Q: The target is a DUF5133 domain-containing protein from Actinomycetes: MLVPDPKVVRTLLTRYASLRIAQAEREKPQTAGELADVSRALCATMGASSVEEAIVKADALLTASRRAAGGDGDLSLAV

The starting binder is a nanobody: EVQLVESGGRLVRTGGSLRLSCAASGRTSNIIPVGWFRQAPGKEREVVAAIFWADDSPWHADFVKGRFTISRDNAKNTVYLQMNSLKPEDTAVYYCAALVRRGLLPDKIYWGQGTQVTVSS

The predicted pose of the binder on its target:
């Protein structure tokens, strides 16, 4: 399984969070459909069977990529 | 549980600047992002900017066109929204919200109370 591009992961997480917040304010059929689509994309991108699992994996990926020099998934030892 | 408290909203003139603060407390280590949202009268709430807890990476909506900057104080769990070149169209109640993961349990959203920003002509 290929390591996802952190830029793609951040875009999906931002859209997921925005749609969750929009749905909590006012539930609309369009918002529900868009949320289902982005949840599916997160699961596919992270190789997860649920959106909750996908989010755990995505957060771990972003943590590992923090301050990485020039690459996806690099772990920096700098503090 | 996460609590969010906004502050800094006030009346400013067109072209002015303002910094909003969102103080997060409680179990903040599981925050995925904190976002700023705004709701103008008669409009739906819309996302303005977000910042990811894992890597401090910012995200900004296109309509702020580099006028707003989200940032985070790593010594405190405080998120800032620096708003420059303010326009009357920016008048709204600004809310911060956190999406919090709970392991394999469904994630949860926490909202602040909102802070009023009014931009006069």
């Amino acid at each position: 399984m290929l390591v996802p591009d952190p830029k793609v992961v951040r875009t999906l997480l931002t859209r997921y969070a925005s749609l969750r917040i929009a749905q909590a304010e006012r539930e609309k059929p369009q918002t529900a459909g868009e949320l289902a689509d982005v949840s599916r994309a997160l699961c596919a991108t992270m190789g997860a069977s649920s959106v909750e699992e996908a989010i755990v994996k995505a957060d771990a990926l972003l943590t590992a990529s923090r301050r990485a020099a020039g690459g996806d998934g690099d772990l920096s030892l700098a503090v | 549980e996460v609590q969010l408290v906004e502050s800094g909203g006030r009346l400013v003139r067109t072209g002015g600047s303002l910094r909003l603060s969102c103080a997060a407390s409680g179990r903040t280590s599981n925050i995925i992002p904190v976002g700023w949202f705004r709701q103008a009268p008669g409009k739906e709430r819309e996302v303005v900017a977000a910042i990811f807890w894992a890597d401090d990476s910012p995200w900004h909506a296109d309509f702020v066109k580099g006028r707003f900057t989200i940032s985070r104080d790593n010594a405190k769990n405080t998120v800032y929204l620096q708003m420059n070149s303010l326009k009357p169209e920016d008048t709204a109640v600004y809310y911060c919200a956190a999406l919090v993961r709970r392991g394999l349990l469904p994630d949860k959203i926490y909202w602040g109370q909102g802070t009023q920003v009014t931009v006069s002509s």

A: All structures and binding changes here are computed predictions, not laboratory measurements.

Q: Binder D55, in CDR2, forms a salt bridge with target R10 and rests against target R66. Tell me if D55Q compromises binding.

A: Yes, predicted binding is compromised. The mutant has no reliable placement on the target. Glutamine is polar but neutral, so the lost charge pairing probably matters.

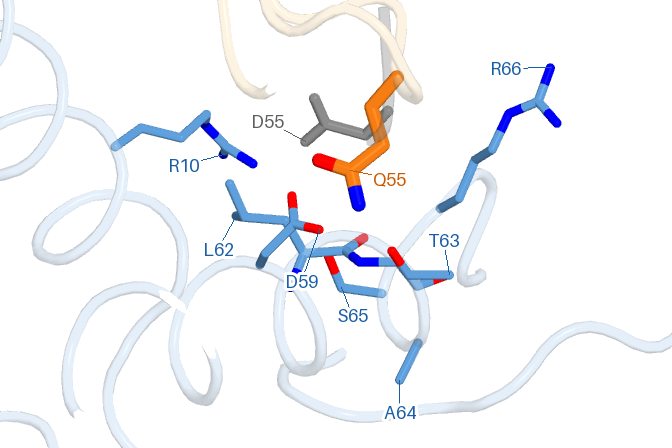
D55Q overlaid on the earlier pose, with the old side chain gray, the new one orange and target residues, including R10 and R66, blue. The close-ups each come from a single predicted structure, whose polar contacts are dashed; the text goes by what most predictions agree on, which may be fewer bonds.

Q: At that same position, is the D55L version a better binder than the baseline, our best design so far?

A: No, it is predicted to be poorer, again with an uncertain pose. Leucine's hydrophobic surface apparently cannot replace an acid beside target R10 and R66.

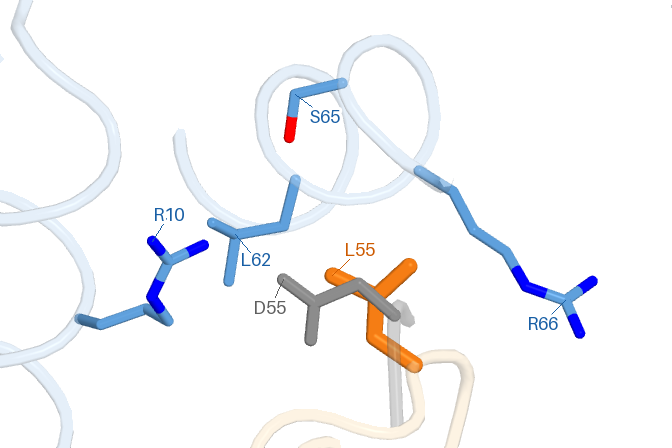
D55L overlaid on the earlier pose, near target R10, L62 and R66.

Q: Binder R101, in CDR3, touches target V56 and forms a salt bridge with target D59. Relative to the baseline, is R101L tighter or looser?

A: Looser, in the prediction, with no dependable pose. Leucine could suit target V56, but it offers D59 no positive charge, which is the likely cost.

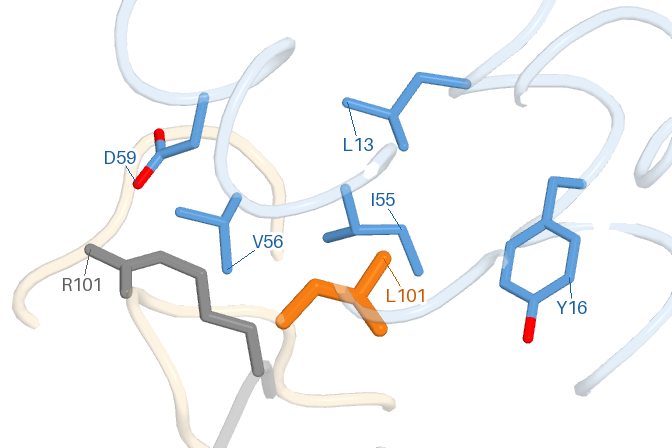
R101L near target I55, V56 and D59.

Q: Tell me if R101V, replacing that same arginine, compromises binding.

A: Yes, predicted binding falls sharply, and the pose is unresolved. Valine also lacks the charge, and its shorter reach may explain the larger loss.

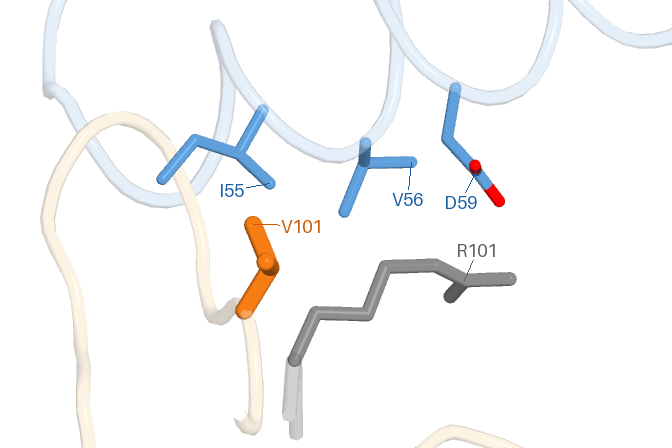
R101V overlaid on the earlier pose, near target I55, V56 and D59.

Q: Binder I32, in CDR1, lies against target L13 and I55. Is the I32V version better than the baseline?

A: Yes, it is predicted to be far better and becomes the baseline. V32 touches only target L13, while binder R101 now presses against target D59. The smaller side chain may let neighboring loops settle closer.

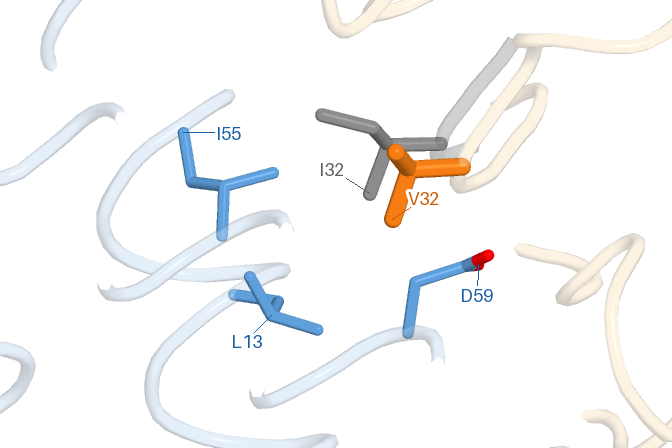
I32V near target L13, I55 and D59.

Q: In CDR3, binder D107 hydrogen-bonds to target Y16, touches target I55 and pairs with target R20. Binder I109 touches target R20 and I21. Is D107L with I109V tighter or looser?

A: Looser, as modelled. L107 touches target Y16, E52 and I55, with a backbone hydrogen bond to R20 replacing the salt bridge. V109 adds target A24, and binder Q39 loses its hydrogen bond to target E25. These mixed changes single out neither mutation.

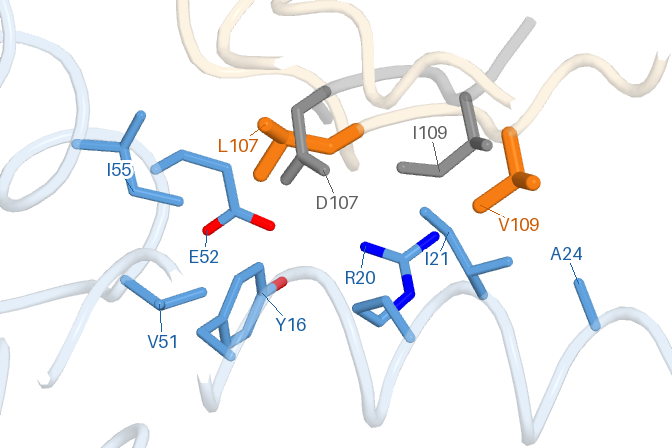
D107L and I109V near target Y16, R20, I21 and I55.

Q: Binder F52, in CDR2, sits against target R10, L13 and L62. Tell me if F52Q compromises binding.

A: Yes, severely, according to the prediction, and no trustworthy pose emerges. A flexible polar amide is probably a poor substitute for a broad ring against those leucines.

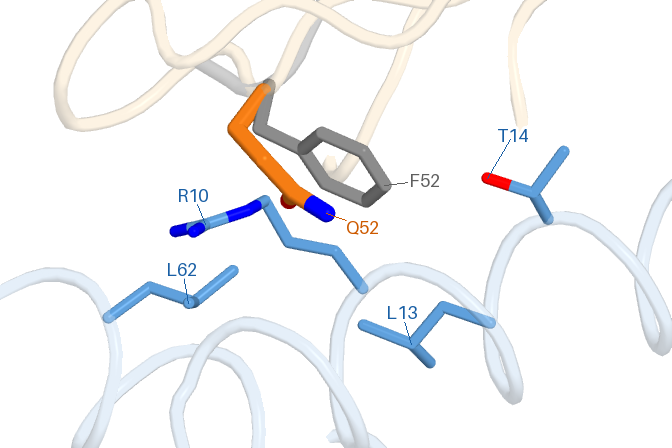
F52Q overlaid on the earlier pose, near target R10, L13 and L62.

Q: Binder A97, in CDR3, only grazes target I21. Does A97M make a better binder than the baseline?

A: Yes, it is predicted to be better, and it is carried forward. M97 lies against target I21, plausibly filling space that alanine leaves empty. The gain comes despite binder Q39 and E44 losing their polar links to target E25 and K28.

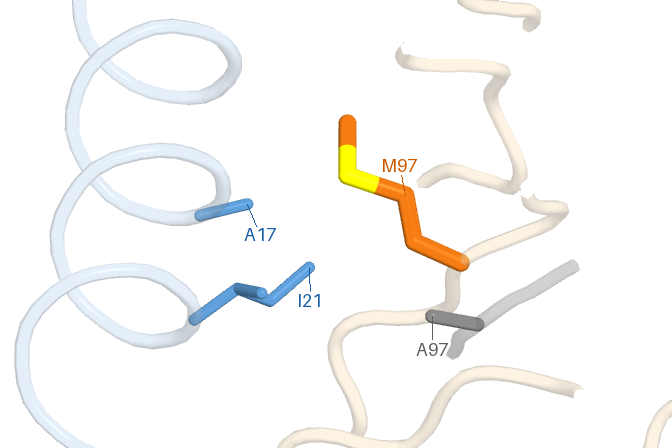
A97M near target A17 and I21.

Q: Binder S57, in CDR2, touches target R10, as does the F52 ring. Is F52T with S57R tighter or looser?

A: Far looser in the prediction, with no settled pose. Losing the ring and placing a positive charge beside target R10 could both hurt, but their effects cannot be separated.

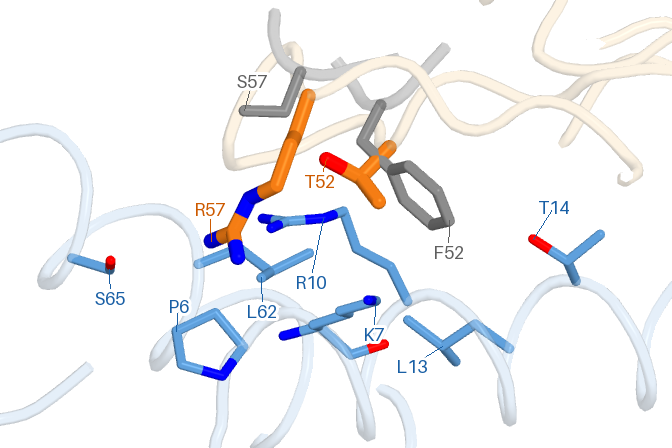
F52T and S57R overlaid on the earlier pose, near target R10, L13 and L62.

Q: Binder D55 pairs with target R10 and touches target L62 and R66, while binder R101 pairs with target D59. Tell me if D55P with R101L compromises binding.

A: Yes, computed binding is much weaker, and the placement is uncertain. Removing both salt bridges is a likely cause, and proline may also strain CDR2.

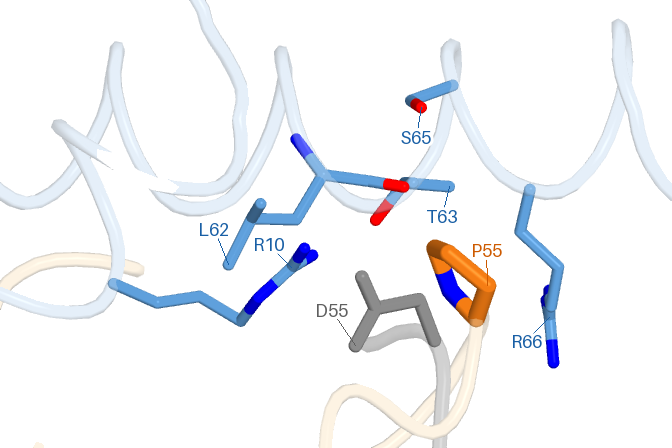
D55P overlaid on the earlier pose, near target R10, L62 and R66.

Q: Returning to binder F52, against target R10, L13 and L62, is the F52L version better than the baseline?

A: No, it is predicted to be far poorer. L52 touches target L13 and T14 but loses R10 and L62, and other contacts shift. Hydrophobic character alone seems insufficient without the ring's span.

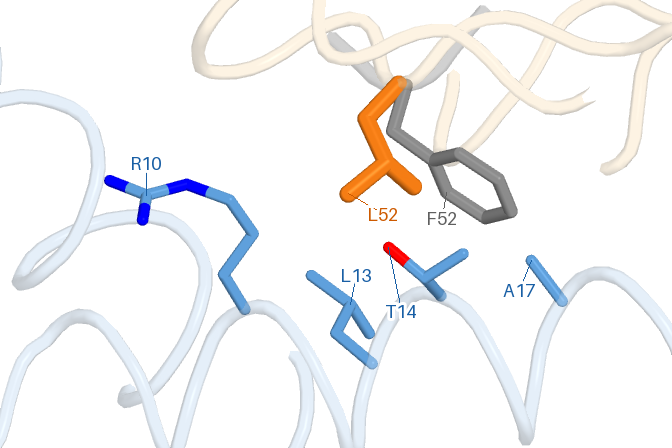
F52L near target R10, L13 and T14, with the old binder overlaid on the new pose.

Q: Binder A54, in CDR2, touches target L62 and T63 and has a backbone hydrogen bond to target R66. Binder G103, in CDR3, skims target E52 and V56. Is A54K with G103Y tighter or looser?

A: Looser, as computed. K54 adds a salt bridge to target D59, and Y103 meets target V56. However, binder R45 loses its salt bridge to target E25, and binder L104 leaves target E53. The contacts do not clearly explain the decline.

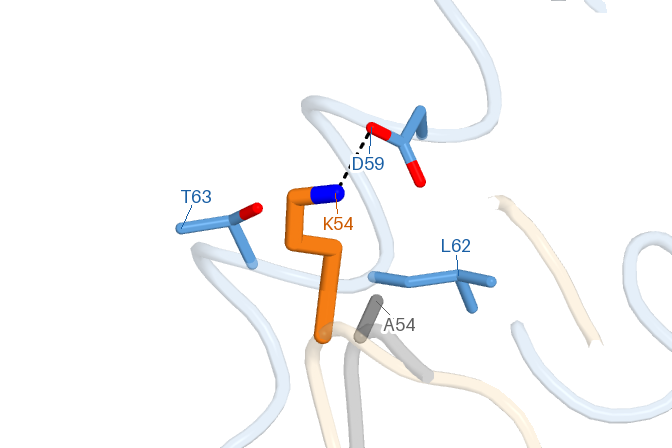
A54K near target D59, L62 and T63.

Q: Binder F52 spans target R10, L13 and L62, and binder R101 pairs with target D59. Tell me if F52Y with R101T compromises binding.

A: Yes, predicted binding drops greatly. Y52 keeps the ring's contacts and adds hydrogen bonds to target R10 and T14, while T101 hardly reaches target I55 and V56. The lost salt bridge fits the other R101 mutants, though tyrosine may contribute too.

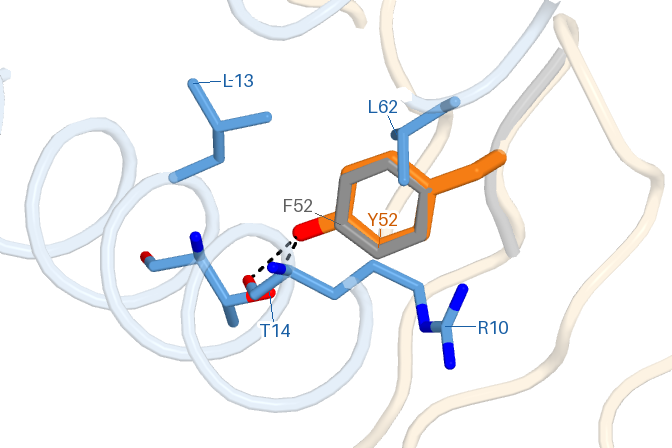
F52Y near target R10, L13, T14 and L62.

Q: Binder L104, in CDR3, rests on target E53. Is the L104Y version better than the baseline?

A: No, they are predicted to be on par, so the baseline stays. Y104 merely brushes target E52, suggesting that this position contributes little.

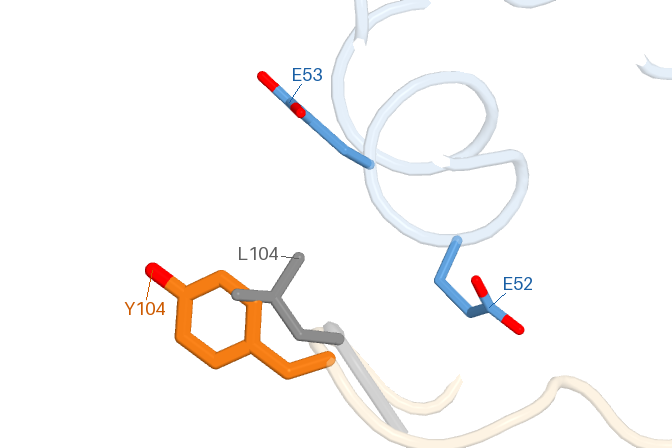
L104Y near target E52 and E53.

Q: Binder L99, in CDR3, nestles against target Y16 and A17. Is L99Y tighter or looser?

A: Far looser, by the prediction, with no reliable pose. Tyrosine is probably too bulky for the space against this helix.

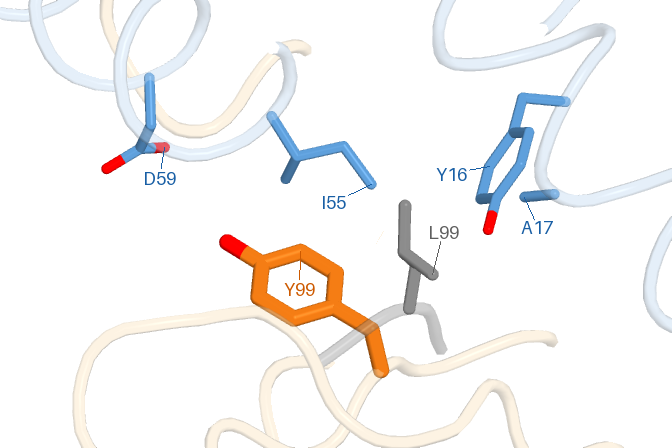
L99Y overlaid on the earlier pose, near target Y16, A17 and I55.

Q: Binder P33, in CDR1, has no consistent target contact, and binder I109 touches target R20 and I21. Tell me if P33L with I109V compromises binding.

A: It doesn't; it strengthens predicted binding, and both mutations join the baseline. L33 reaches target L13 and A17, while V109 keeps isoleucine's partners. The added hydrophobic contact may help, but neither mutation is assessed alone.

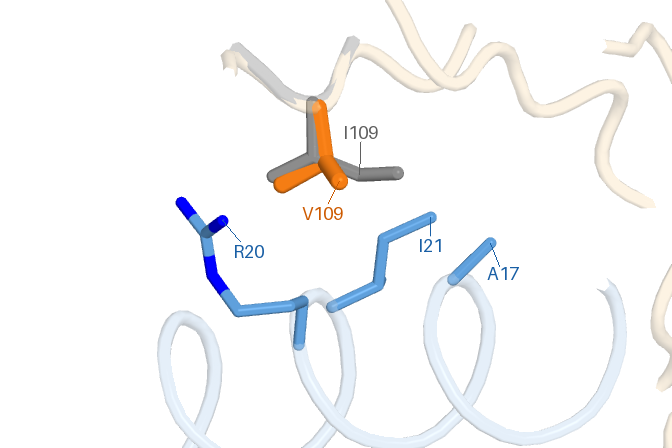
I109V near target A17, R20 and I21.

Q: In this baseline, binder F52 still touches target R10, L13 and L62. Does F52L make a better binder here?

A: No, it is predicted to be poorer. L52 holds target R10 and L13 but misses L62, again suggesting that leucine is too small to span this patch.

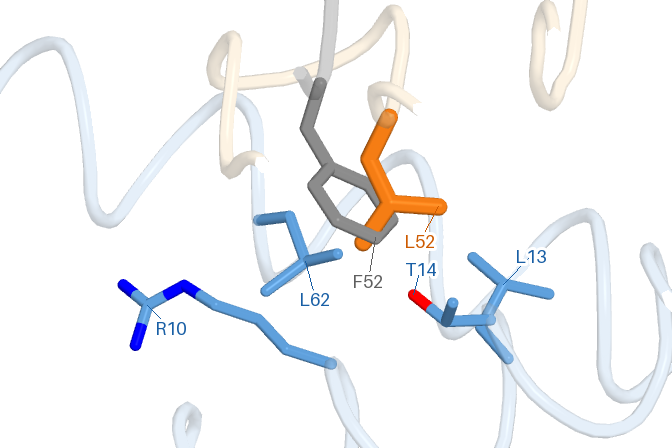
F52L near target R10, L13, T14 and L62.

Q: Binder D107 bonds with target Y16 and R20 and touches target I55, but lies near the like charge of target E52. Is D107P tighter or looser?

A: Neither; predicted affinity about matches the baseline, which is kept. P107 touches target Y16, E52 and I55, with a backbone hydrogen bond to R20. Packing and relief from repulsion may offset the lost side-chain bonds.

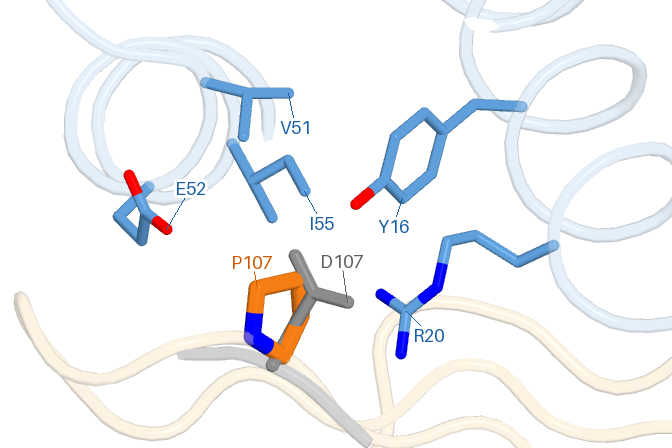
D107P near target Y16, R20, E52 and I55.

Q: Which design is best overall?

A: The one carrying I32V, P33L, A97M and I109V, predicted to bind far better than the start: EVQLVESGGRLVRTGGSLRLSCAASGRTSNIVLVGWFRQAPGKEREVVAAIFWADDSPWHADFVKGRFTISRDNAKNTVYLQMNSLKPEDTAVYYCMALVRRGLLPDKVYWGQGTQVTVSS

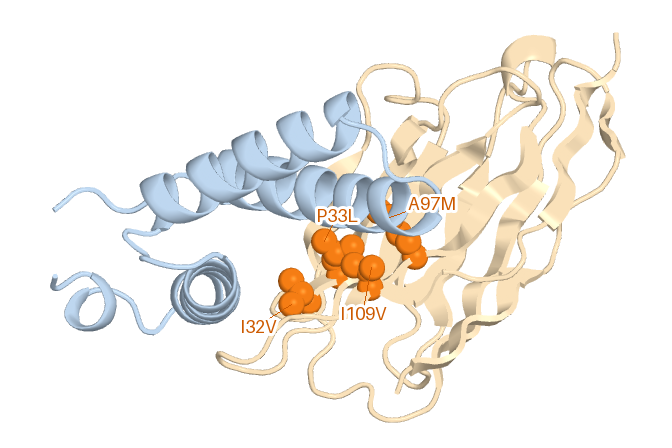
The final complex, with the target pale blue, the binder pale orange and the side chains that differ from the start as orange spheres.

Q: What does this target want from a binder?

A: The predictions favor closely fitted hydrophobic side chains along its helices. Binder F52 spans target R10, L13 and L62, while binder L33 and L99 together cover target L13, Y16 and A17. Binder F37, M97, V109 and W111 surround target I21. Size matters, with valine preferred to isoleucine at binder position 32 and methionine to alanine at 97.

They also favor complementary charges: an acid at binder position 55 for target R10, and arginine at binder position 101 for target D59. Binder positions 104 and 107 look more forgiving, accepting tyrosine and proline respectively. The changes they disfavor are neutralizing binder D55 or R101, removing the ring at 52, and placing a bulky tyrosine at 99.